Client: The target is an HTH marR-type domain-containing protein from Microbacterium: MSTSSVPPPGDQVYAGLQRTDLRRSMSRFVDWATDIRLRRQIMKDCSFPSDNLIEFLVVNHLAFNGPMRPVDLANALSQSKTNISKVLKRVEEIGLIDRRSTDDDGRGVLVVLTAHGAQVGARIVARVGHDIDSVFELWDEEDVETLQRLMARLVSDLDAASIVRGRIAR

The starting minibinder is: MSEEELERHVREARRELRKAFEDHKRHDGDPGITEEELEQIIEESIAFFRAKVVKEGKDPLTGFQLALVFFVARVMEEAEAKQ

Backbone model:
Amino acid sequence: MSTSSVPPPGDQVYAGLQRTDLRRSMSRFVDWATDIRLRRQIMKDCSFPSDNLIEFLVVNHLAFNGPMRPVDLANALSQSKTNISKVLKRVEEIGLIDRRSTDDDGRGVLVVLTAHGAQVGARIVARVGHDIDSVFELWDEEDVETLQRLMARLVSDLDAASIVRGRIAR
Amino acid sequence: MSEEELERHVREARRELRKAFEDHKRHDGDPGITEEELEQIIEESIAFFRAKVVKEGKDPLTGFQLALVFFVARVMEEAEAKQ
């Protein structure tokens, strides 16, 4: 018995059809979340102190997620180690981040926001929050809470599966 | 984490939030919030810090950095409400 590049078995076709709407919705959400025009508009609305998108994304990630190692930022932003090092130097030079050594096990350096970086980060969080609140304005509160719970479960399951980052970045 | 260790981190976080506020005043000007409002926002930020560390299991540095962003957002919100 051979698998063929001619038409797939009927079961594979049916599985694909069953998940088309979910996959399409996830794809559209990712498109929205990563839209460069939206990101640049947020940068302008926040008066971000540079016009470099990757510098903005560093501050954005730290504001939402807390301290990160440089390697984790590189992975999260799909940047080389060399490029993330250059970006972090620039963000540090403009006063938005600092470096902290870990005291407990010598894991190296964490990138943290300075007080000024937290001010910029808070503007980003508020601006993004405005868009999100707008989207849910006419939703029933119960539906928003359900979505939040299901999204948290999805993110947790994706992290556990280590599909892209967790197992590889380990 | 022991309760004693948590309270040490809380005391440090409280001190660092107040320092961040004073640094902001020196560099960016007085946001116009009262000491009473500042104390309320600090206590909200500490409650947020505790929730991140205790309920969500974040390490204290992560909990504090998220609390600092929360703190700054609350100060800005309060200052804007006065205009």
């Amino acid at each position: 018995m051979s698998t063929s590049s001619v038409p797939p078995p009927g079961d594979q076709v049916y599985a694909g059809l069953q998940r088309t709407d979910l996959r399409r919705s996830m794809s559209r959400f990712v498109d929205w979340a990563t839209d460069i025009r939206l990101r640049r508009q947020i940068m302008k609305d926040c008066s971000f102190p540079s016009d470099n998108l990757i510098e903005f994304l560093v501050v954005n990630h730290l504001a939402f997620n807390g301290p990160m190692r440089p390697v984790d930022l590189a992975n999260a932003l799909s940047q080389s180690k060399t490029n993330i090092s250059k970006v972090l130097k620039r963000v540090e030079e403009i006063g938005l981040i600092d470096r902290r050594s870990t005291d407990d096990d010598g894991r190296g350096v964490l990138v943290v926001l300075t007080a000024h970086g937290a001010q910029v980060g808070a503007r980003i969080v508020a601006r993004v929050g405005h868009d999100i609140d707008s989207v849910f304005e006419l939703w029933d509160e119960e539906d928003v809470e359900t979505l939040q719970r299901l999204m948290a479960r999805l993110v947790s399951d994706l992290d556990a599966a280590s599909i892209v980052r967790g197992r590889i970045a380990r | 984490m022991s309760e004693e260790e948590l309270e040490r981190h809380v005391r440090e976080a409280r001190r660092e939030l107040r320092k961040a506020f004073e640094d902001h005043k020196r560099h960016d000007g007085d946001p116009g919030i009262t000491e009473e409002e500042l104390e309320q926002i600090i206590e909200e930020s500490i409650a947020f810090f505790r929730a991140k560390v205790v309920k969500e299991g974040k390490d204290p540095l992560t909990g504090f950095q998220l609390a600092l962003v929360f703190f700054v957002a609350r100060v800005m919100e309060e200052a804007e409400a006065k205009q």

Consultant: All structures and binding effects here are computed predictions rather than experimental measurements.

Client: What does Thr62 to Asn, in the binder's third helix, do?

Consultant: Predicted binding is reduced, so the starting design remains the current lead. Both side chains rest against target Pro67. Binder Leu61 gains target Arg100 while binder Val72 loses target Ala118, a trade that doesn't clearly explain the drop.

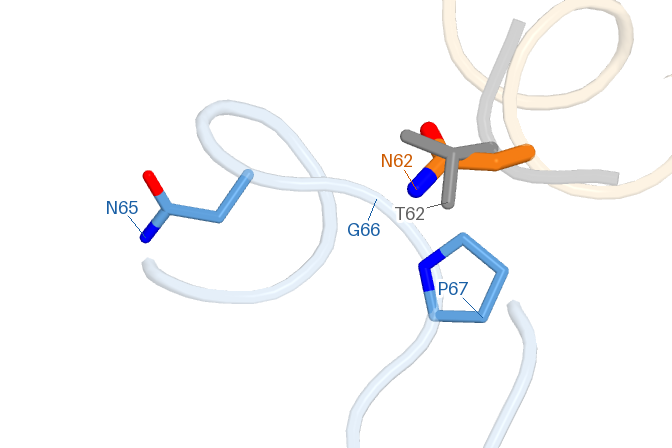
Thr62 to Asn, with the old side chain gray, the new one orange, and target Asn65, Gly66 and Pro67 blue. Dashes in these pictures mark polar contacts in a single prediction; the description keeps to bonds found in a majority of the models.

Client: And Leu61 to Ile, next door?

Consultant: This mutant ranks worse. Leucine sits against target Pro67, whereas isoleucine only grazes Pro67, Arg100 and Val112. Branching nearer the backbone probably spoils the fit, despite a new hydrogen bond from binder Gln65 to the backbone of target Leu62.

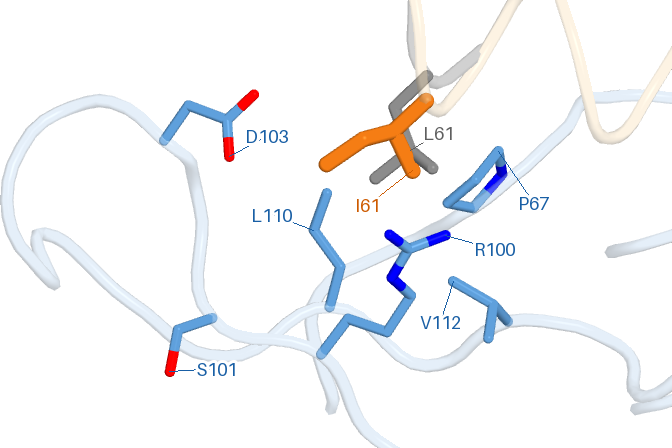
Leu61 to Ile, with target Pro67, Arg100 and Val112.

Client: What about Leu61 to Glu?

Consultant: The modelled interface deteriorates. Glutamate merely brushes the same target residues and forms no salt bridge with Arg100, so leucine's nonpolar contact with Pro67 seems to go unreplaced.

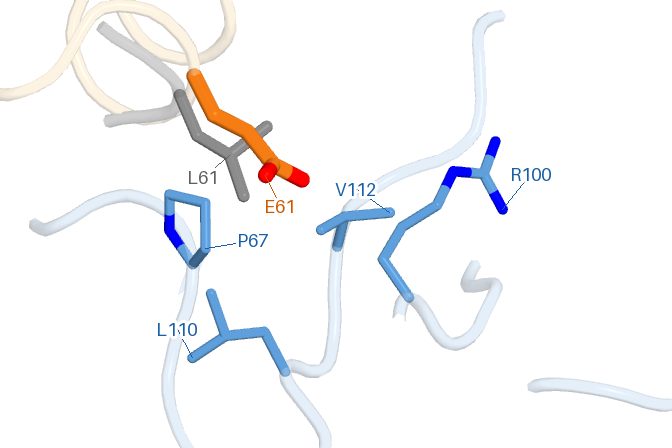
Leu61 to Glu, with target Pro67, Arg100 and Val112.

Client: How does Val69 to Ser fare, further along that helix?

Consultant: It ranks far worse. Valine nestles among target Ala63, Ala118 and Ala122, while the serine mutant has no reliable modelled placement. A small polar group is presumably a poor partner for those methyl groups.

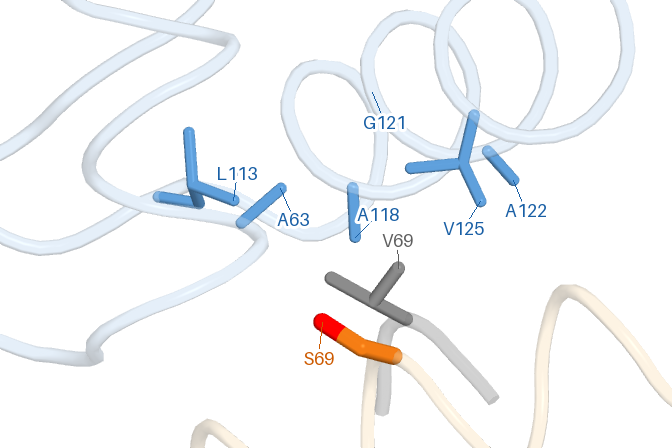
Val69 to Ser, with target Ala63, Ala118 and Ala122.

Client: What happens with Gln65 to Tyr, also in the third helix?

Consultant: Predicted binding is improved, and this mutant becomes the current lead. Tyrosine keeps glutamine's contacts with target Pro67 and Val112, exchanging a hydrogen bond to the Leu113 backbone for one to Arg100. Its ring may cover that nonpolar patch better. Meanwhile, binder Met76 shifts from target Arg123 to Gln119, and binder Val72 loses target Ala122.

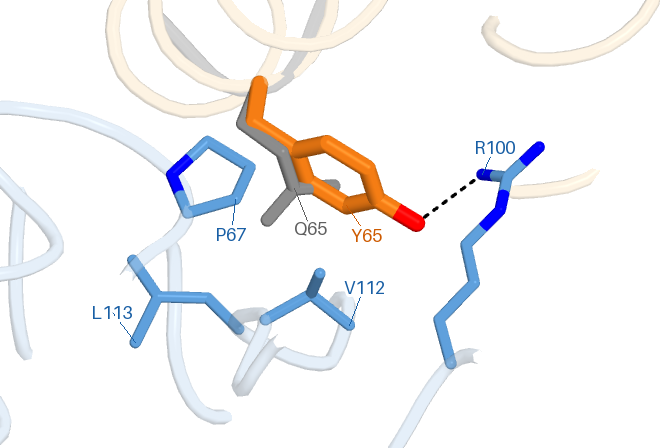
Gln65 to Tyr, with target Pro67, Arg100, Val112 and Leu113.

Client: And Asp28 to Lys, in the binder's first helix?

Consultant: That ranks worse than the current lead. Aspartate hydrogen-bonds to target His116 and lies against both His116 and Gln119, but lysine only skims Gln119. Losing a short hydrogen-bond acceptor beside the histidine is a plausible cause.

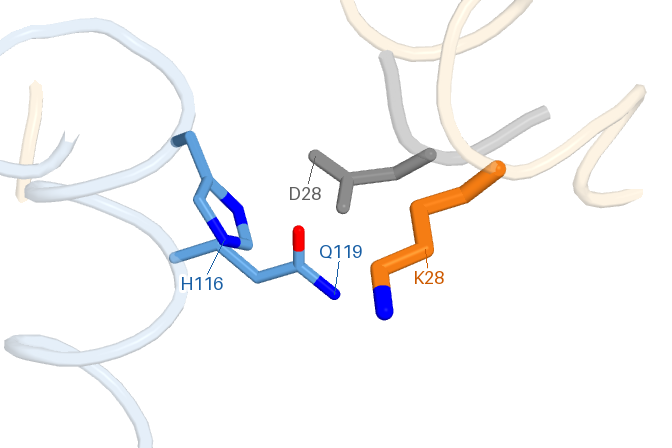
Asp28 to Lys, with target His116 and Gln119.

Client: What does Val69 to Trp do?

Consultant: Predicted binding is sharply reduced, and no dependable bound arrangement emerges. The target's alanine cluster, which accommodates valine, probably lacks room for an indole ring. Together with serine, this suggests that both size and polarity matter here.

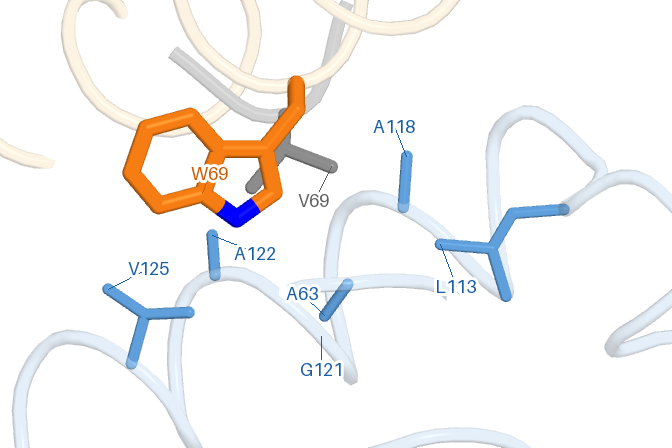
Val69 to Trp, with target Ala63, Ala118 and Ala122.

Client: How about Thr62 to Ile?

Consultant: The mutant ranks worse. In the current lead, threonine lightly touches target Asn65 and Pro67. Isoleucine presses closer to Pro67, but binder Leu61 loses that proline, and binder Met76 loses target Gln119. The new contact may come at its neighbour's expense.

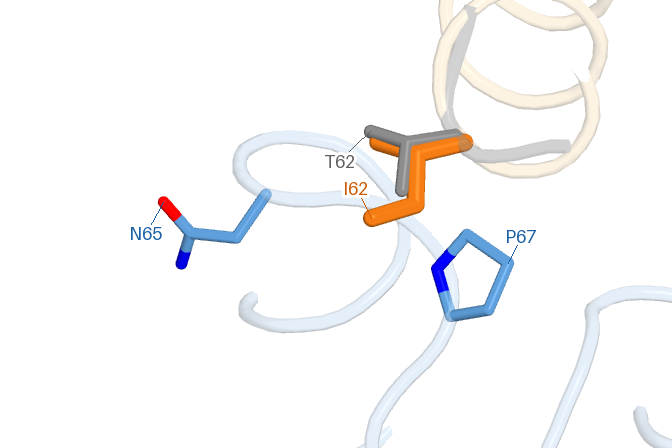
Thr62 to Ile, with target Asn65 and Pro67.

Client: And Thr62 to Val?

Consultant: The modelled interface deteriorates greatly. Valine also settles against target Pro67 while binder Leu61 loses it. Since valine is nearly threonine's shape, the hydroxyl may matter, though the contacts don't explain why valine costs more than isoleucine.

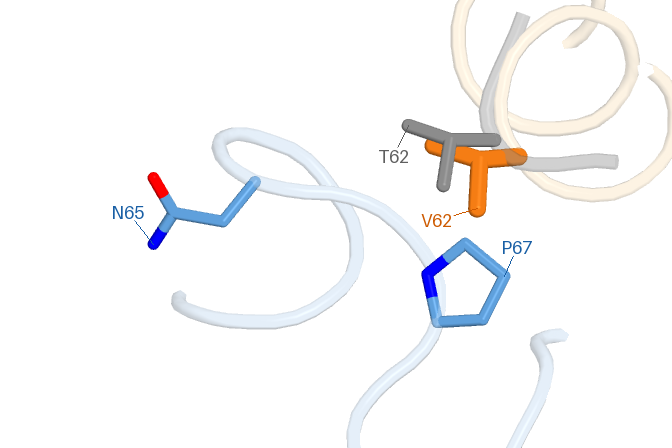
Thr62 to Val, with target Asn65 and Pro67.

Client: What comes of Leu61 to His?

Consultant: It ranks far worse. Leucine contacts target Pro67 and Arg100 in the current lead, whereas the histidine mutant cannot be placed with confidence. A flat, polar ring seems a poor substitute for the aliphatic chain.

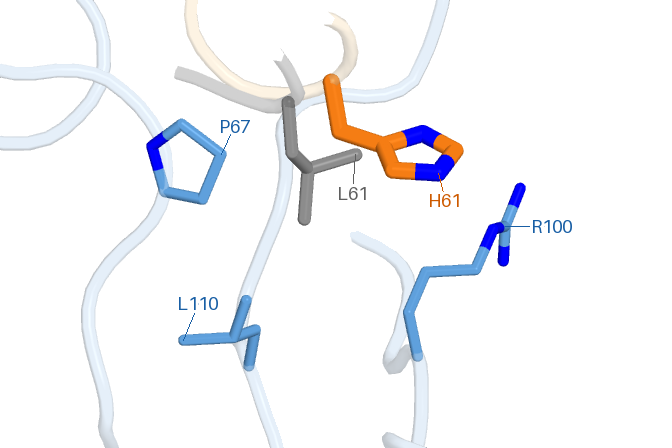
Leu61 to His, with target Pro67, Arg100 and Leu110.

Client: What about His24 to Phe, in the first helix?

Consultant: The modelled interface improves, and Phe24 joins Tyr65 in the current lead. Both rings lie against target Gln119, and binder Leu66 loses target Gly66. The less polar ring may suit glutamine's methylene groups, but the contacts alone don't account for the gain.

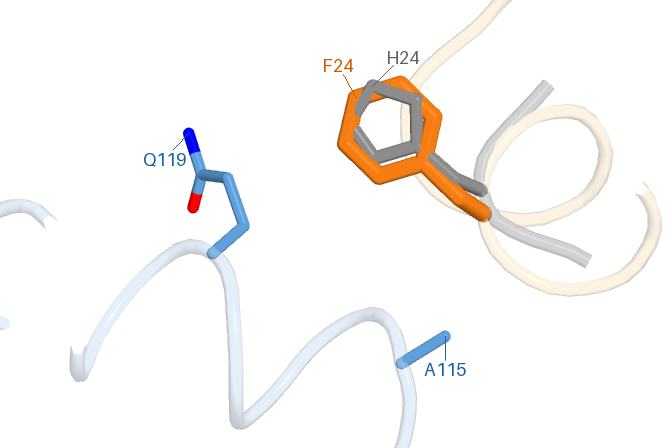
His24 to Phe, with target Ala115 and Gln119.

Client: How does Asp28 to Glu fare?

Consultant: Predicted binding is reduced. Glutamate leans on target Gln119 and gives up aspartate's contact and hydrogen bond with His116. With the charge preserved, the extra length probably misplaces the carboxylate in this setting.

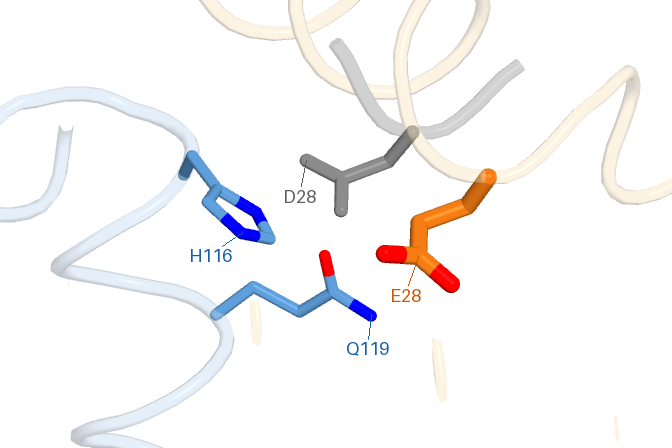
Asp28 to Glu, with target His116 and Gln119.

Client: And Leu68 to Ile, in the third helix?

Consultant: This mutant ranks far worse. Leucine fits against target Ala118, which isoleucine scarcely reaches, and binder Asp28 loses its packing against target His116. Moving the branch toward the backbone likely withdraws bulk from where it is useful.

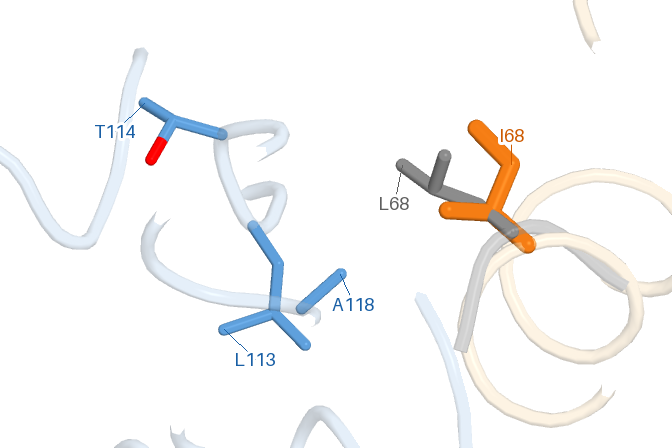
Leu68 to Ile, with target Leu113, Thr114 and Ala118.

Client: What does Tyr65 to Asn do?

Consultant: Predicted binding is greatly reduced. Asparagine keeps target Pro67 and hydrogen-bonds to the Leu113 backbone, as glutamine does, but loses Val112. Binder Asp28 also loosens against target His116. Spanning the proline and valine appears more valuable than that backbone bond.

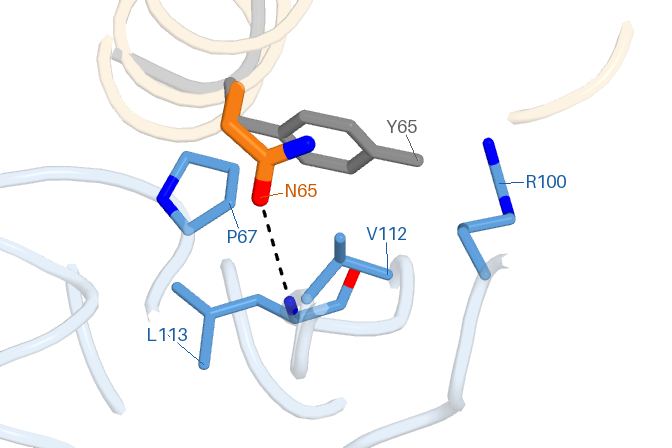
Tyr65 to Asn, with target Pro67, Val112 and Leu113.

Client: And Phe24 to Tyr?

Consultant: Predicted binding is essentially unchanged, so the current lead keeps Phe24. Either ring rests on target Gln119, and the added hydroxyl finds no new partner.

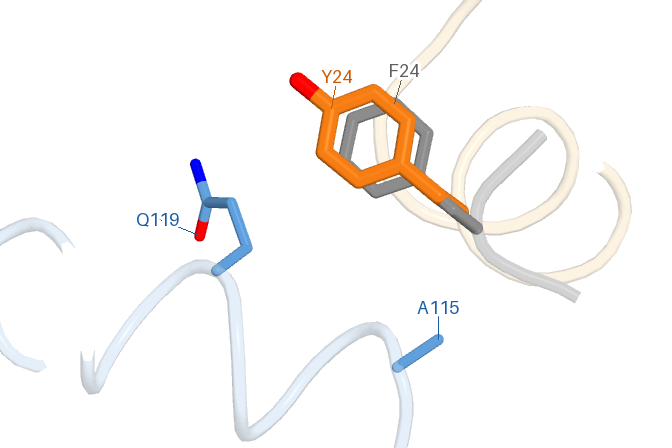
Phe24 to Tyr, with target Ala115 and Gln119.

Client: What happens with Val72 to Ala, in the third helix?

Consultant: It ranks better and becomes the current lead. Alanine retains valine's contacts with target Ala118 and Gln119. Binder Asp23 and Phe24 now reach target Ala115, and binder Asp28 leaves target His116 to hydrogen-bond with Gln119. Trimming the side chain may let the first helix settle more snugly.

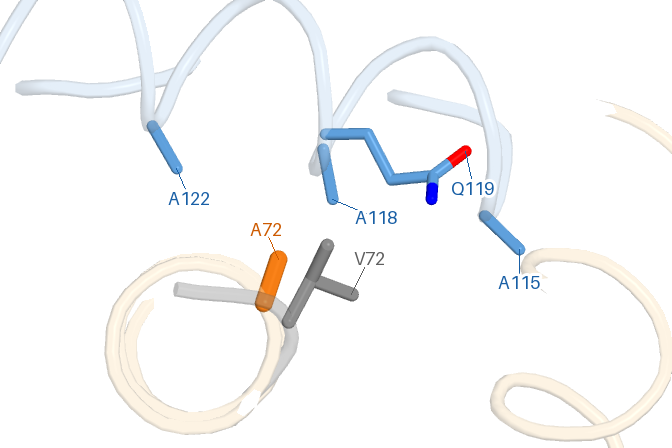
Val72 to Ala, with target Ala115, Ala118 and Gln119.

Client: How about Leu68 to Phe?

Consultant: The modelled interface deteriorates. Phenylalanine keeps target Ala118 and adds Thr114 and Ala115, but binder Thr62 loses target Pro67. The ring may disturb the helix's seating even as it touches more of the target.

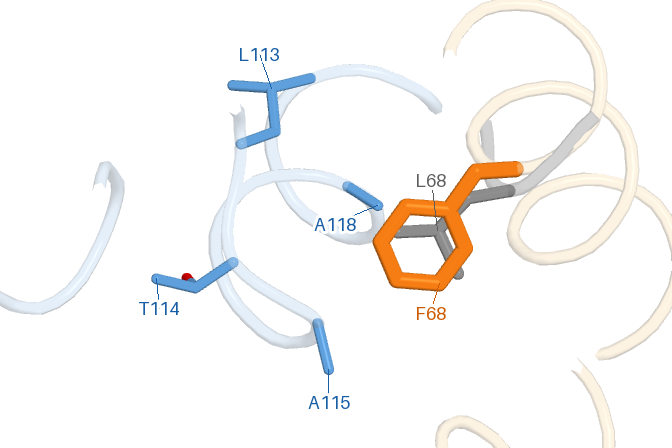
Leu68 to Phe, with target Thr114, Ala115 and Ala118.

Client: What does Asp28 to Glu do with Ala72 in place?

Consultant: Predicted binding is about the same, and Asp28 stays. Glutamate drops the hydrogen bond to target Gln119, but lies against His116 and Gln119 and forms a salt bridge with Arg123. These changes plausibly balance, and this time there is no His116 bond to lose. The same edit can fare differently once its surroundings change.

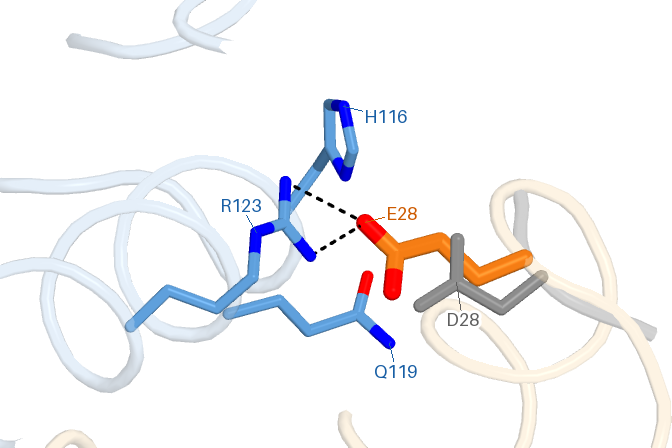
Asp28 to Glu, with target His116, Gln119 and Arg123.

Client: Which design is best overall?

Consultant: The one carrying Gln65 to Tyr, His24 to Phe and Val72 to Ala. It ranks far better than the start, and its interface is confidently predicted: MSEEELERHVREARRELRKAFEDFKRHDGDPGITEEELEQIIEESIAFFRAKVVKEGKDPLTGFYLALVFFAARVMEEAEAKQ

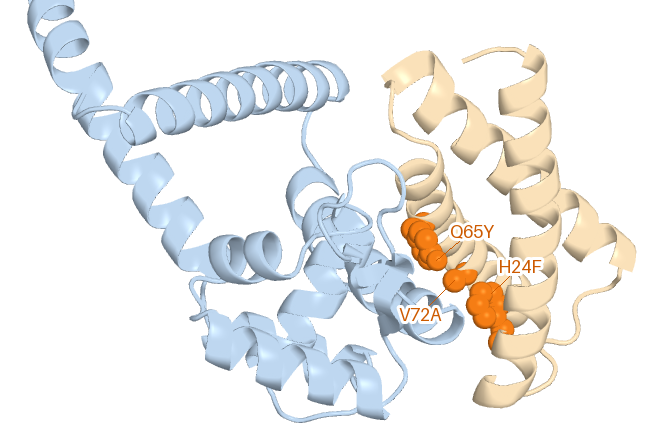
The final complex, with the target pale blue, the binder pale orange and the side chains changed from the start as orange spheres.

Client: So what does this target want from a binder?

Consultant: The predictions favor a closely fitted, mostly nonpolar face on the third helix. Around target Pro67, they prefer leucine at binder position 61, threonine at 62 and tyrosine at 65, which also reaches target Val112 and Arg100. Around target Ala118, they prefer leucine at 68, valine at 69 and a small alanine at 72. Binder Leu66 meets target Asn65 and Gly66, and binder Met76 meets target Ala122 and Arg123, though no edit tests either.

On the first helix, they favor phenylalanine or tyrosine at 24 and an acidic residue at 28, both beside target Gln119. Glutamate matches aspartate only with Ala72 present.

They argue against lysine at 28, isoleucine or polar replacements at 61, asparagine at 62 or 65, and valine or isoleucine at 62. They also disfavor isoleucine or phenylalanine at 68, and a small polar or very bulky residue at 69. Shape appears to count for more than added hydrophobicity alone.